Shaping a minibinder against a Synechococcus cell wall anchor protein

The target is a cell wall surface anchor family domain protein from an unclassified Synechococcus.

Target sequence: MSLVTANNLINTWNLNGGSLDAAFVSTIQGSFADINYLYNLPNLTGLGDEAHILEDTSLAVVSLNTLDGKTSGTINASSINTLTGSTADLNTAYASGGISNLGNEAVTISDTSLAVSVLNTLDGRTSGAINASSINTLSGTAADLNTAYTSGGISNLGNEAVTLTDTSLAASVLNALDGHTSGAINASSINTPCTSPHGRIAIKPRSSCCTGVPTTQASRCP

Starting binder: METVTLTVQGKSMTLHVDNLKEEDGKAIFTVDGIKHIAYYDDDGRIVLEIERNGSIITLTFKQ

Folding the sequences together gives this model.
């Protein structure tokens, strides 16, 4: 079966030397760099609704989200093993209906400060390991922090400063959290007694009323 | 200087090429020293493979 006549051709990279209309293309397969080059050619027209098959095995997630914004066609990301970027950009890509076959990639996040609920959301979106080594500060509830610290899918946690958002918390939960990180725990949101034994926990005193305060000051408690 | 025509949905796209040959039902040629391979897939769609800097971009055309 002879599928092409011997009579004609174009370099699709240089449409000034010929006539190629990308409106007649259904699928583009290649690396992000090569596909992005096509979108930046000044003389190529008709792109914008093609399906894409990415061949990248490692990619910055901002590149994936950029390509998603350039096409109404579906992006097949099945070759990607590793994504890098902010958790916000990663969650955008995982939530996108235009990007298919995500869900098992290793992830390296670039955030240095992060709400832990966002990290836990990302952990639920990939079965791949999340490298959290860039994080210096986590904020959130003790429950969400414990979820992240005990997750088998999140690595390189354990030295972050923590800012709690709880207003009430059992001392045993606070002590367990203290065991998960060598970083300081800011518990200033908590109205419980100022009785941390380790000095790594900052607890905001309640209006002079602390559990275990000697009775000589009992008139200060409402 | 040789030429190749790709016809898709009644539109003809004409290419000017060098080193045109046919092997195994595929057209193989160069444009500005860049290797191209054109053929039909199992569904009868035109496929154009373009070798660029050690990588391949594949365009599959509409039926």
């Amino acid at each position: 079966m002879s599928l092409v006549t011997a009579n004609n051709l174009i370099n699709t990279w240089n449409l000034n030397g010929g006539s190629l209309d990308a409106a007649f293309v259904s699928t583009i397969q290649g690396s992000f760099a090569d596909i992005n080059y096509l979108y930046n050619l000044p003389n190529l027209t008709g792109l914008g609704d093609e399906a894409h098959i990415l061949e990248d095995t490692s990619l910055a997630v901002v590149s994936l989200n950029t390509l998603d914004g350039k096409t109404s066609g579906t992006i097949n990301a099945s070759s990607i093993n590793t994504l890098t970027g902010s958790t916000a950009d990663l969650n955008t890509a995982y939530a996108s209906g235009g990007i298919s076959n995500l869900g098992n990639e290793a992830v390296t996040i670039s955030d240095t400060s992060l709400a832990v609920s966002v990290l836990n959301t990302l952990d639920g979106r990939t079965s791949g390991a999340i490298n959290a080594s860039s994080i210096n500060t986590l904020s959130g509830t003790a429950a969400d922090l414990n979820t992240a610290y005990t997750s088998g899918g999140i690595s390189n946690l354990g030295n972050e400063a923590v800012t709690l958002t709880d207003t009430s918390l059992a001392a045993s939960v606070l002590n367990a959290l203290d065991g998960h990180t060598s970083g300081a725990i800011n518990a200033s949101s908590i109205n419980t007694p100022c009785t941390s034994p380790h000095g790594r926990i900052a607890i905001k005193p309640r209006s002079s009323c602390c559990t275990g305060v000697p009775t000589t000051q009992a008139s200060r408690c409402p | 200087m040789e030429t190749v025509t790709l016809t898709v949905q009644g539109k003809s796209m004409t290419l000017h090429v060098d080193n045109l040959k046919e092997e195994d039902g595929k057209a193989i040629f160069t444009v500005d020293g860049i290797k191209h391979i054109a053929y039909y897939d199992d569904d009868g769609r035109i496929v154009l493979e373009i070798e660029r800097n050690g990588s391949i971009i594949t365009l599959t055309f509409k039926q």

All structures and binding outcomes here are predictions from modeled interfaces, and none has been measured.

The first mutant carries M13Q, in the binder's second strand, where the methionine rests against target L20 and F24. Predicted binding remains comparable to that of the starting design, which stays the incumbent. The binder shifts, and the glutamine hydrogen-bonds to target N11 and the backbone of D21, perhaps making up for the lost hydrophobic contact.

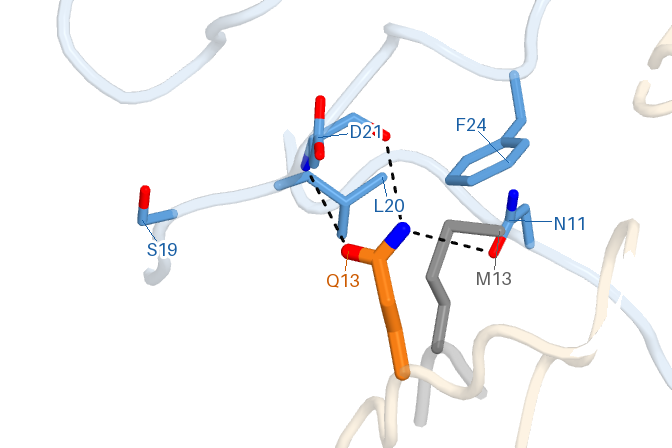
M13Q near target N11, L20, D21 and F24, with the old side chain in gray, the new one in orange and target residues in blue. The close-ups each come from a single predicted structure, whose polar contacts are dashed; the discussion ignores those that don't recur across predictions.

Further along that strand, V17F replaces a valine with no steady target contact. Modeled affinity falls. The ring reaches target L3 and I10, and binder A27 meets target M1, but binder K11 loses target F24. The extra bulk probably pushes the binder into a poorer fit.

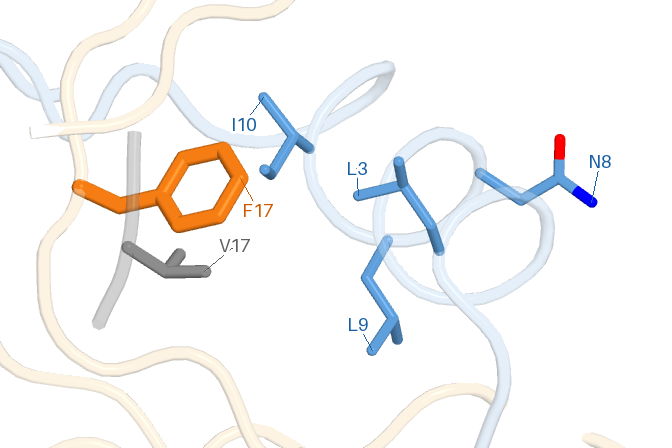
V17F with target L3, N8, L9 and I10.

The next mutant combines T3I, at a first-strand position with no lasting target contact, and M13S, at the methionine against target L20 and F24. Predicted binding holds, and neither swap is kept. The isoleucine grazes target A6 and N7, while the serine touches target L20 and hydrogen-bonds to the D21 backbone. In this arrangement, a polar contact again seems able to stand in for the methionine.

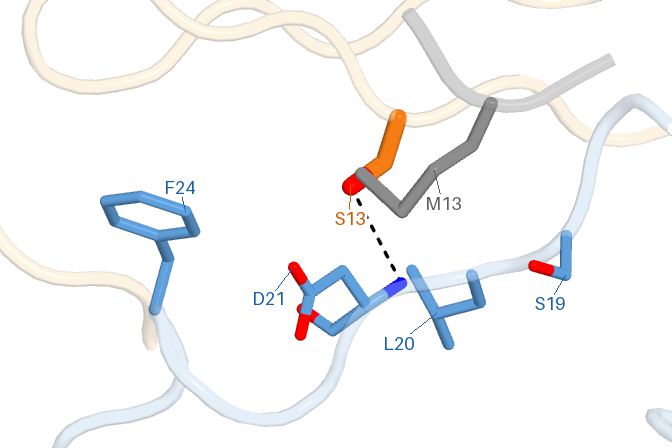
M13S with target S19, L20, D21 and F24.

I50P changes a sixth-strand isoleucine that leans on target W13. This binder is expected to grip more loosely than the incumbent. It docks differently, with the proline making no steady contact. Proline lacks a backbone NH and suits strands poorly, so I suspect a distorted sheet.

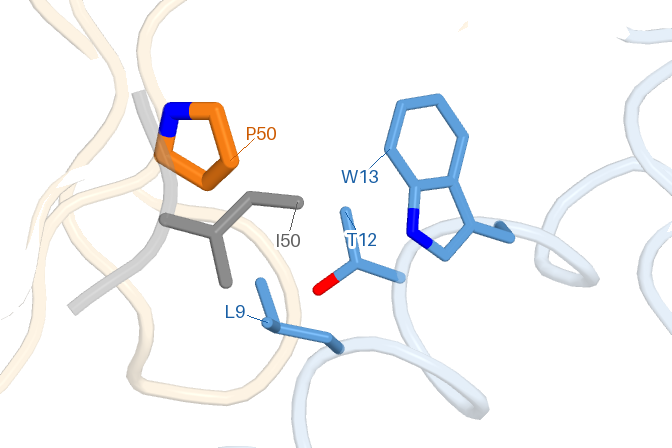
I50P with target L9, T12 and W13.

Two conservative swaps come together, V4L and V31I. Binder V4 only brushes the target's own V4, while V31, in the fourth strand, contacts target I10. The pair is expected to leave affinity intact and is not carried forward. The leucine finds no steady partner and the isoleucine settles against target L15, apparently exchanging one hydrophobic contact for another.

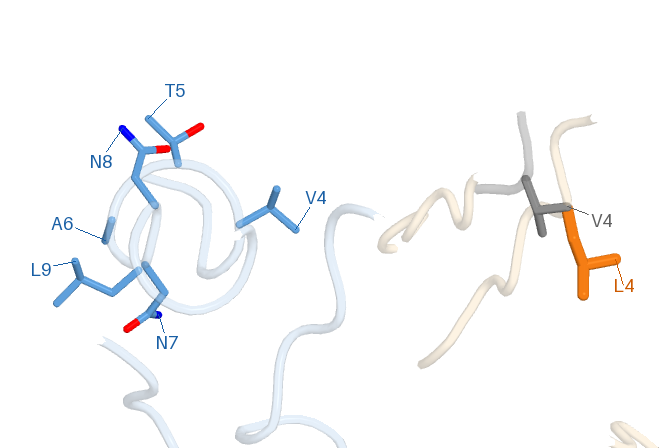
V4L with target residues V4 through L9.

E2D alters a residue with no steady contact, and its partner F61W enlarges a seventh-strand ring lying on target F24 and V25. This mutant is predicted to stick worse than the incumbent. The aspartate stays uninvolved, and the tryptophan keeps both contacts while hydrogen-bonding to the target D21 backbone. However, the binder moves: its L15 gains target W13, but its I50, L59 and K62 lose contacts with target W13, I28 and A23, respectively. The larger ring is the likelier cause, though it is not tested alone.

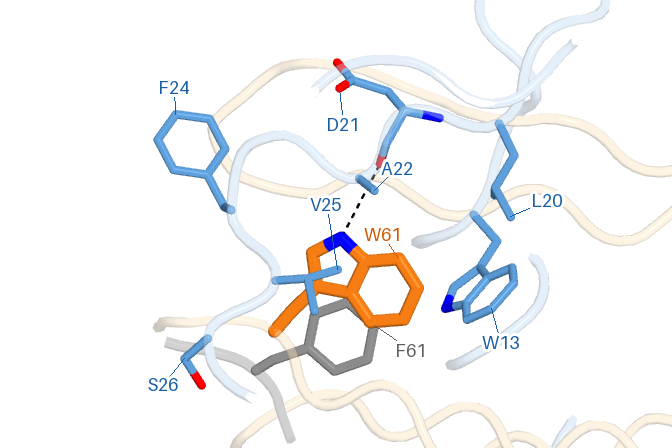
F61W with target W13, L20, D21, F24 and V25.

In the same strand, L59M and F61A change the leucine against target V25 and I28 and the phenylalanine against target F24 and V25. Computed binding deteriorates. No bound arrangement can be modeled reliably, so there are no new contacts to read. Losing the ring while making its neighbor more flexible plausibly undermines this hydrophobic patch, but the two effects cannot be separated.

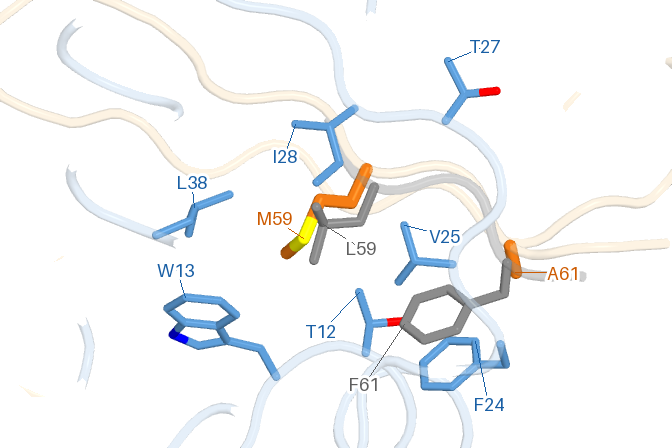
L59M and F61A with target F24, V25, T27 and I28.

Back in the second strand, H16Y and V17A replace a histidine that skims target G17 and a valine with no steady partner. Predicted affinity rises, and this mutant becomes the incumbent. The tyrosine lies against target T12, the alanine makes no steady contact, and the binder resettles with its I50 off target W13. A broader ring beside a smaller neighbor may seat the strand better, though neither swap can claim the gain alone.

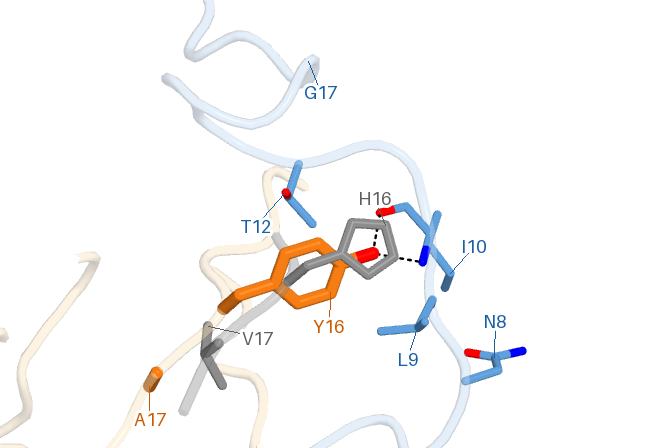
H16Y and V17A with target T12, G17 and neighboring residues.

M13Q returns on this new background, where the methionine contacts target L20 and D21. Binding is predicted to worsen. The binder shifts, and this time the glutamine finds no steady partner, so presumably nothing repays the lost packing. A swap tolerated in one arrangement can be costly in another.

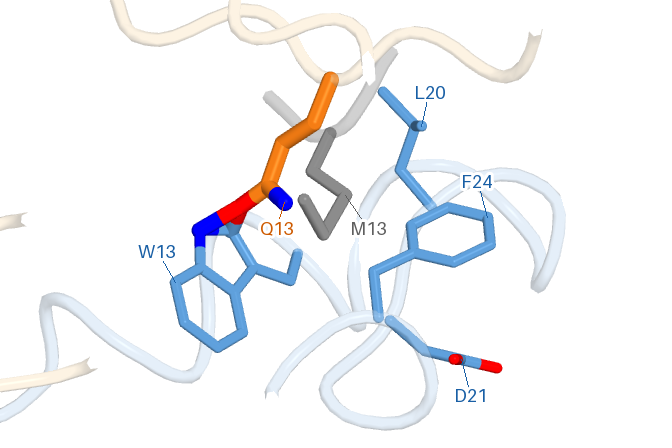
M13Q with target W13, L20, D21 and F24.

D32N removes the charge from a loop residue that lightly touches target N14 and N16. The modeled grip is about as tight as the incumbent's, and the swap is set aside. The asparagine grazes target T12 and L15, and binder I50 regains target W13. With such glancing contacts, the charge seems to matter little.

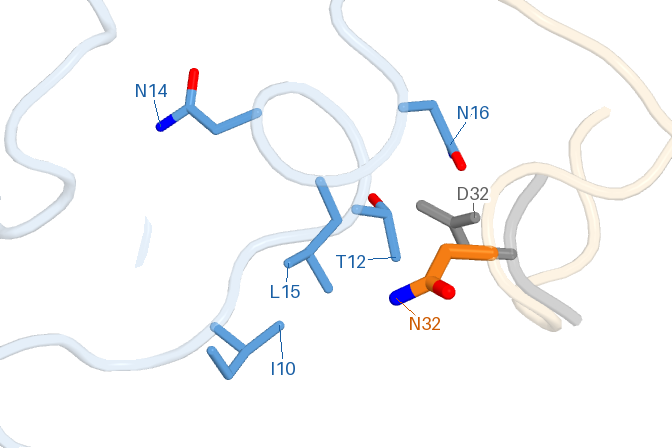
D32N with target T12, N14, L15 and N16.

I57F puts a ring in place of a seventh-strand isoleucine nestled against target D34 and L38. The swap is expected to lower affinity. The phenylalanine touches the same two residues, so the contacts do not explain the loss, though a rigid ring may fit the space less comfortably.

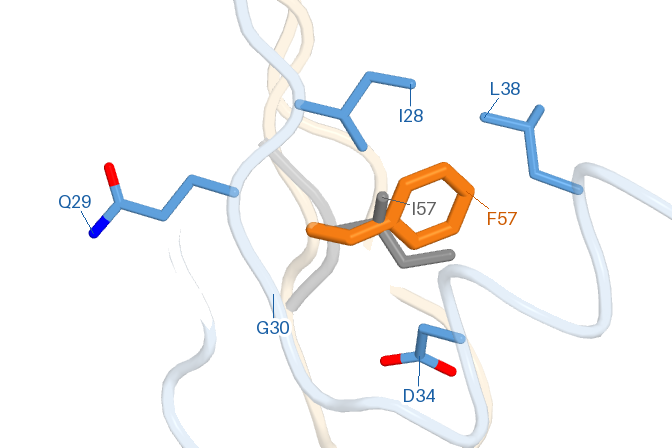
I57F with target I28, Q29, D34 and L38.

M13W gives another replacement for the methionine on target L20 and D21. The mutant is predicted to stick less well than the incumbent. The binder moves, and the tryptophan meets target F24 in place of those two. As with glutamine on this background, losing hold of the target's L20–D21 stretch is the likely cost.

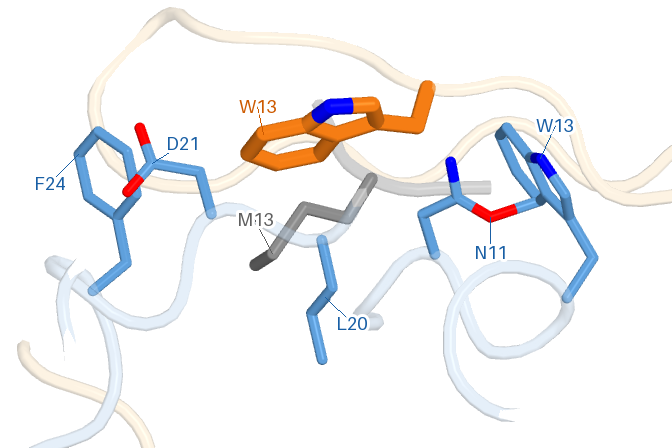
M13W with target L20, D21 and F24.

V31A trims a valine that now only brushes target W13. Modeled binding remains comparable, and the incumbent stands. The alanine has no steady contact, while binder I50 returns to target W13. Together with the earlier isoleucine, this suggests that position 31 tolerates modest changes in size.

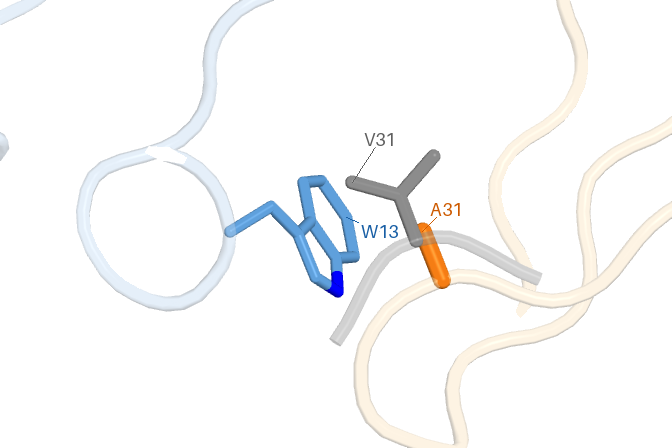
V31A with target W13.

R52F replaces a sixth-strand arginine that forms a salt bridge with target D34 and lies against target Y37. Predicted affinity rises, making this the new incumbent. The ring contacts target A6 and D34. As the binder resettles, its I34 reaches target T5 and L9, and its H36 hydrogen-bonds to target W13. An exposed salt bridge is often worth little in water, and closer packing against these target helices probably outweighs it.

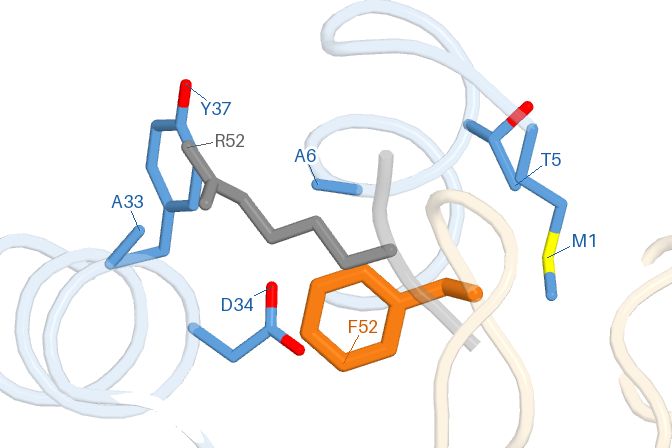
R52F with target T5, A6, D34 and Y37.

F61M, made alone, removes the ring that now spans target L20, F24 and V25. Computed binding worsens. The methionine keeps only V25. Binder K11 gains a salt bridge to target D21, but binder T14 loses its backbone pairing with target S19, and binder Y16 and I34 lose target G18 and T5. Phenylalanine seems to be the shape that fills this patch while keeping the rest of the interface aligned.

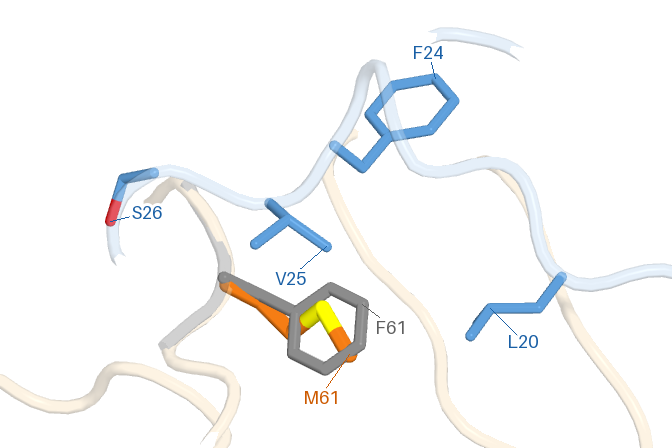
F61M with target L20, F24, V25 and S26.

T14I and F52M change the second-strand threonine whose backbone pairs with target S19 and the phenylalanine on target A6 and D34. This binder is expected to grip more tightly than the incumbent and takes its place. The isoleucine preserves the backbone hydrogen bonds, the methionine adds target L9 to the ring's contacts, and binder I57 gains target I28 and I35. A flexible hydrophobic chain may nest better between the helices, and isoleucine suits a strand, but the credit belongs to the pair.

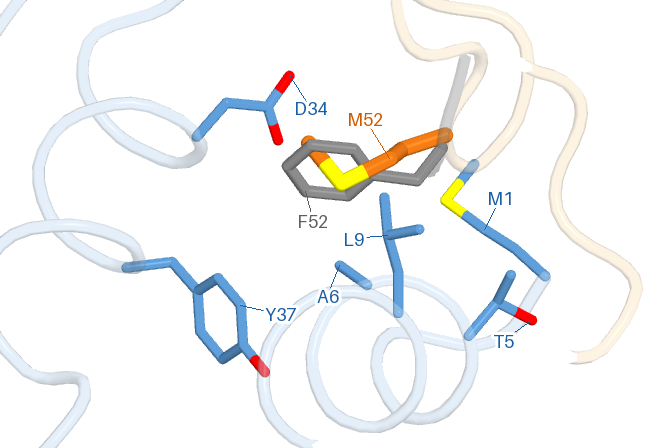
F52M with target A6, L9, D34 and Y37.

This mutant is the best design overall. It carries T14I, H16Y, V17A and R52M, has a confidently modeled interface, and is predicted to bind far better than the start.

Final binder: METVTLTVQGKSMILYADNLKEEDGKAIFTVDGIKHIAYYDDDGRIVLEIEMNGSIITLTFKQ

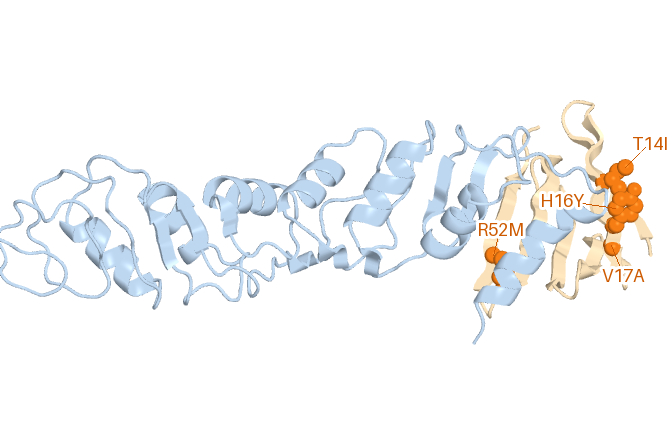
The final complex, with the target in pale blue, the binder in pale orange and side chains that differ from the start as orange spheres.

Against this target, the predictions favor backbone pairing backed by well-fitted hydrophobic side chains. Binder T58, T60 and K62 pair with the target between F24 and Q29, and binder position 14 pairs with target S19. Alongside these, the models favor phenylalanine at binder 61 over target L20, F24 and V25, with leucine retained at 59 and isoleucine at 57. Methionine is preferred at binder 13, against target L20 and D21, and tyrosine at 16 does well together with alanine at 17. At binder 52, a hydrophobic side chain facing target A6, L9 and D34 is favored over a salt-bridging arginine, while binder I34 and H36 cover target L9 and W13.

Binder positions 31 and 32 appear forgiving. The predictions argue against proline at 50, aromatic rings at 13, 17 or 57, and replacing F61, since a contact gained locally often comes with others lost across the interface.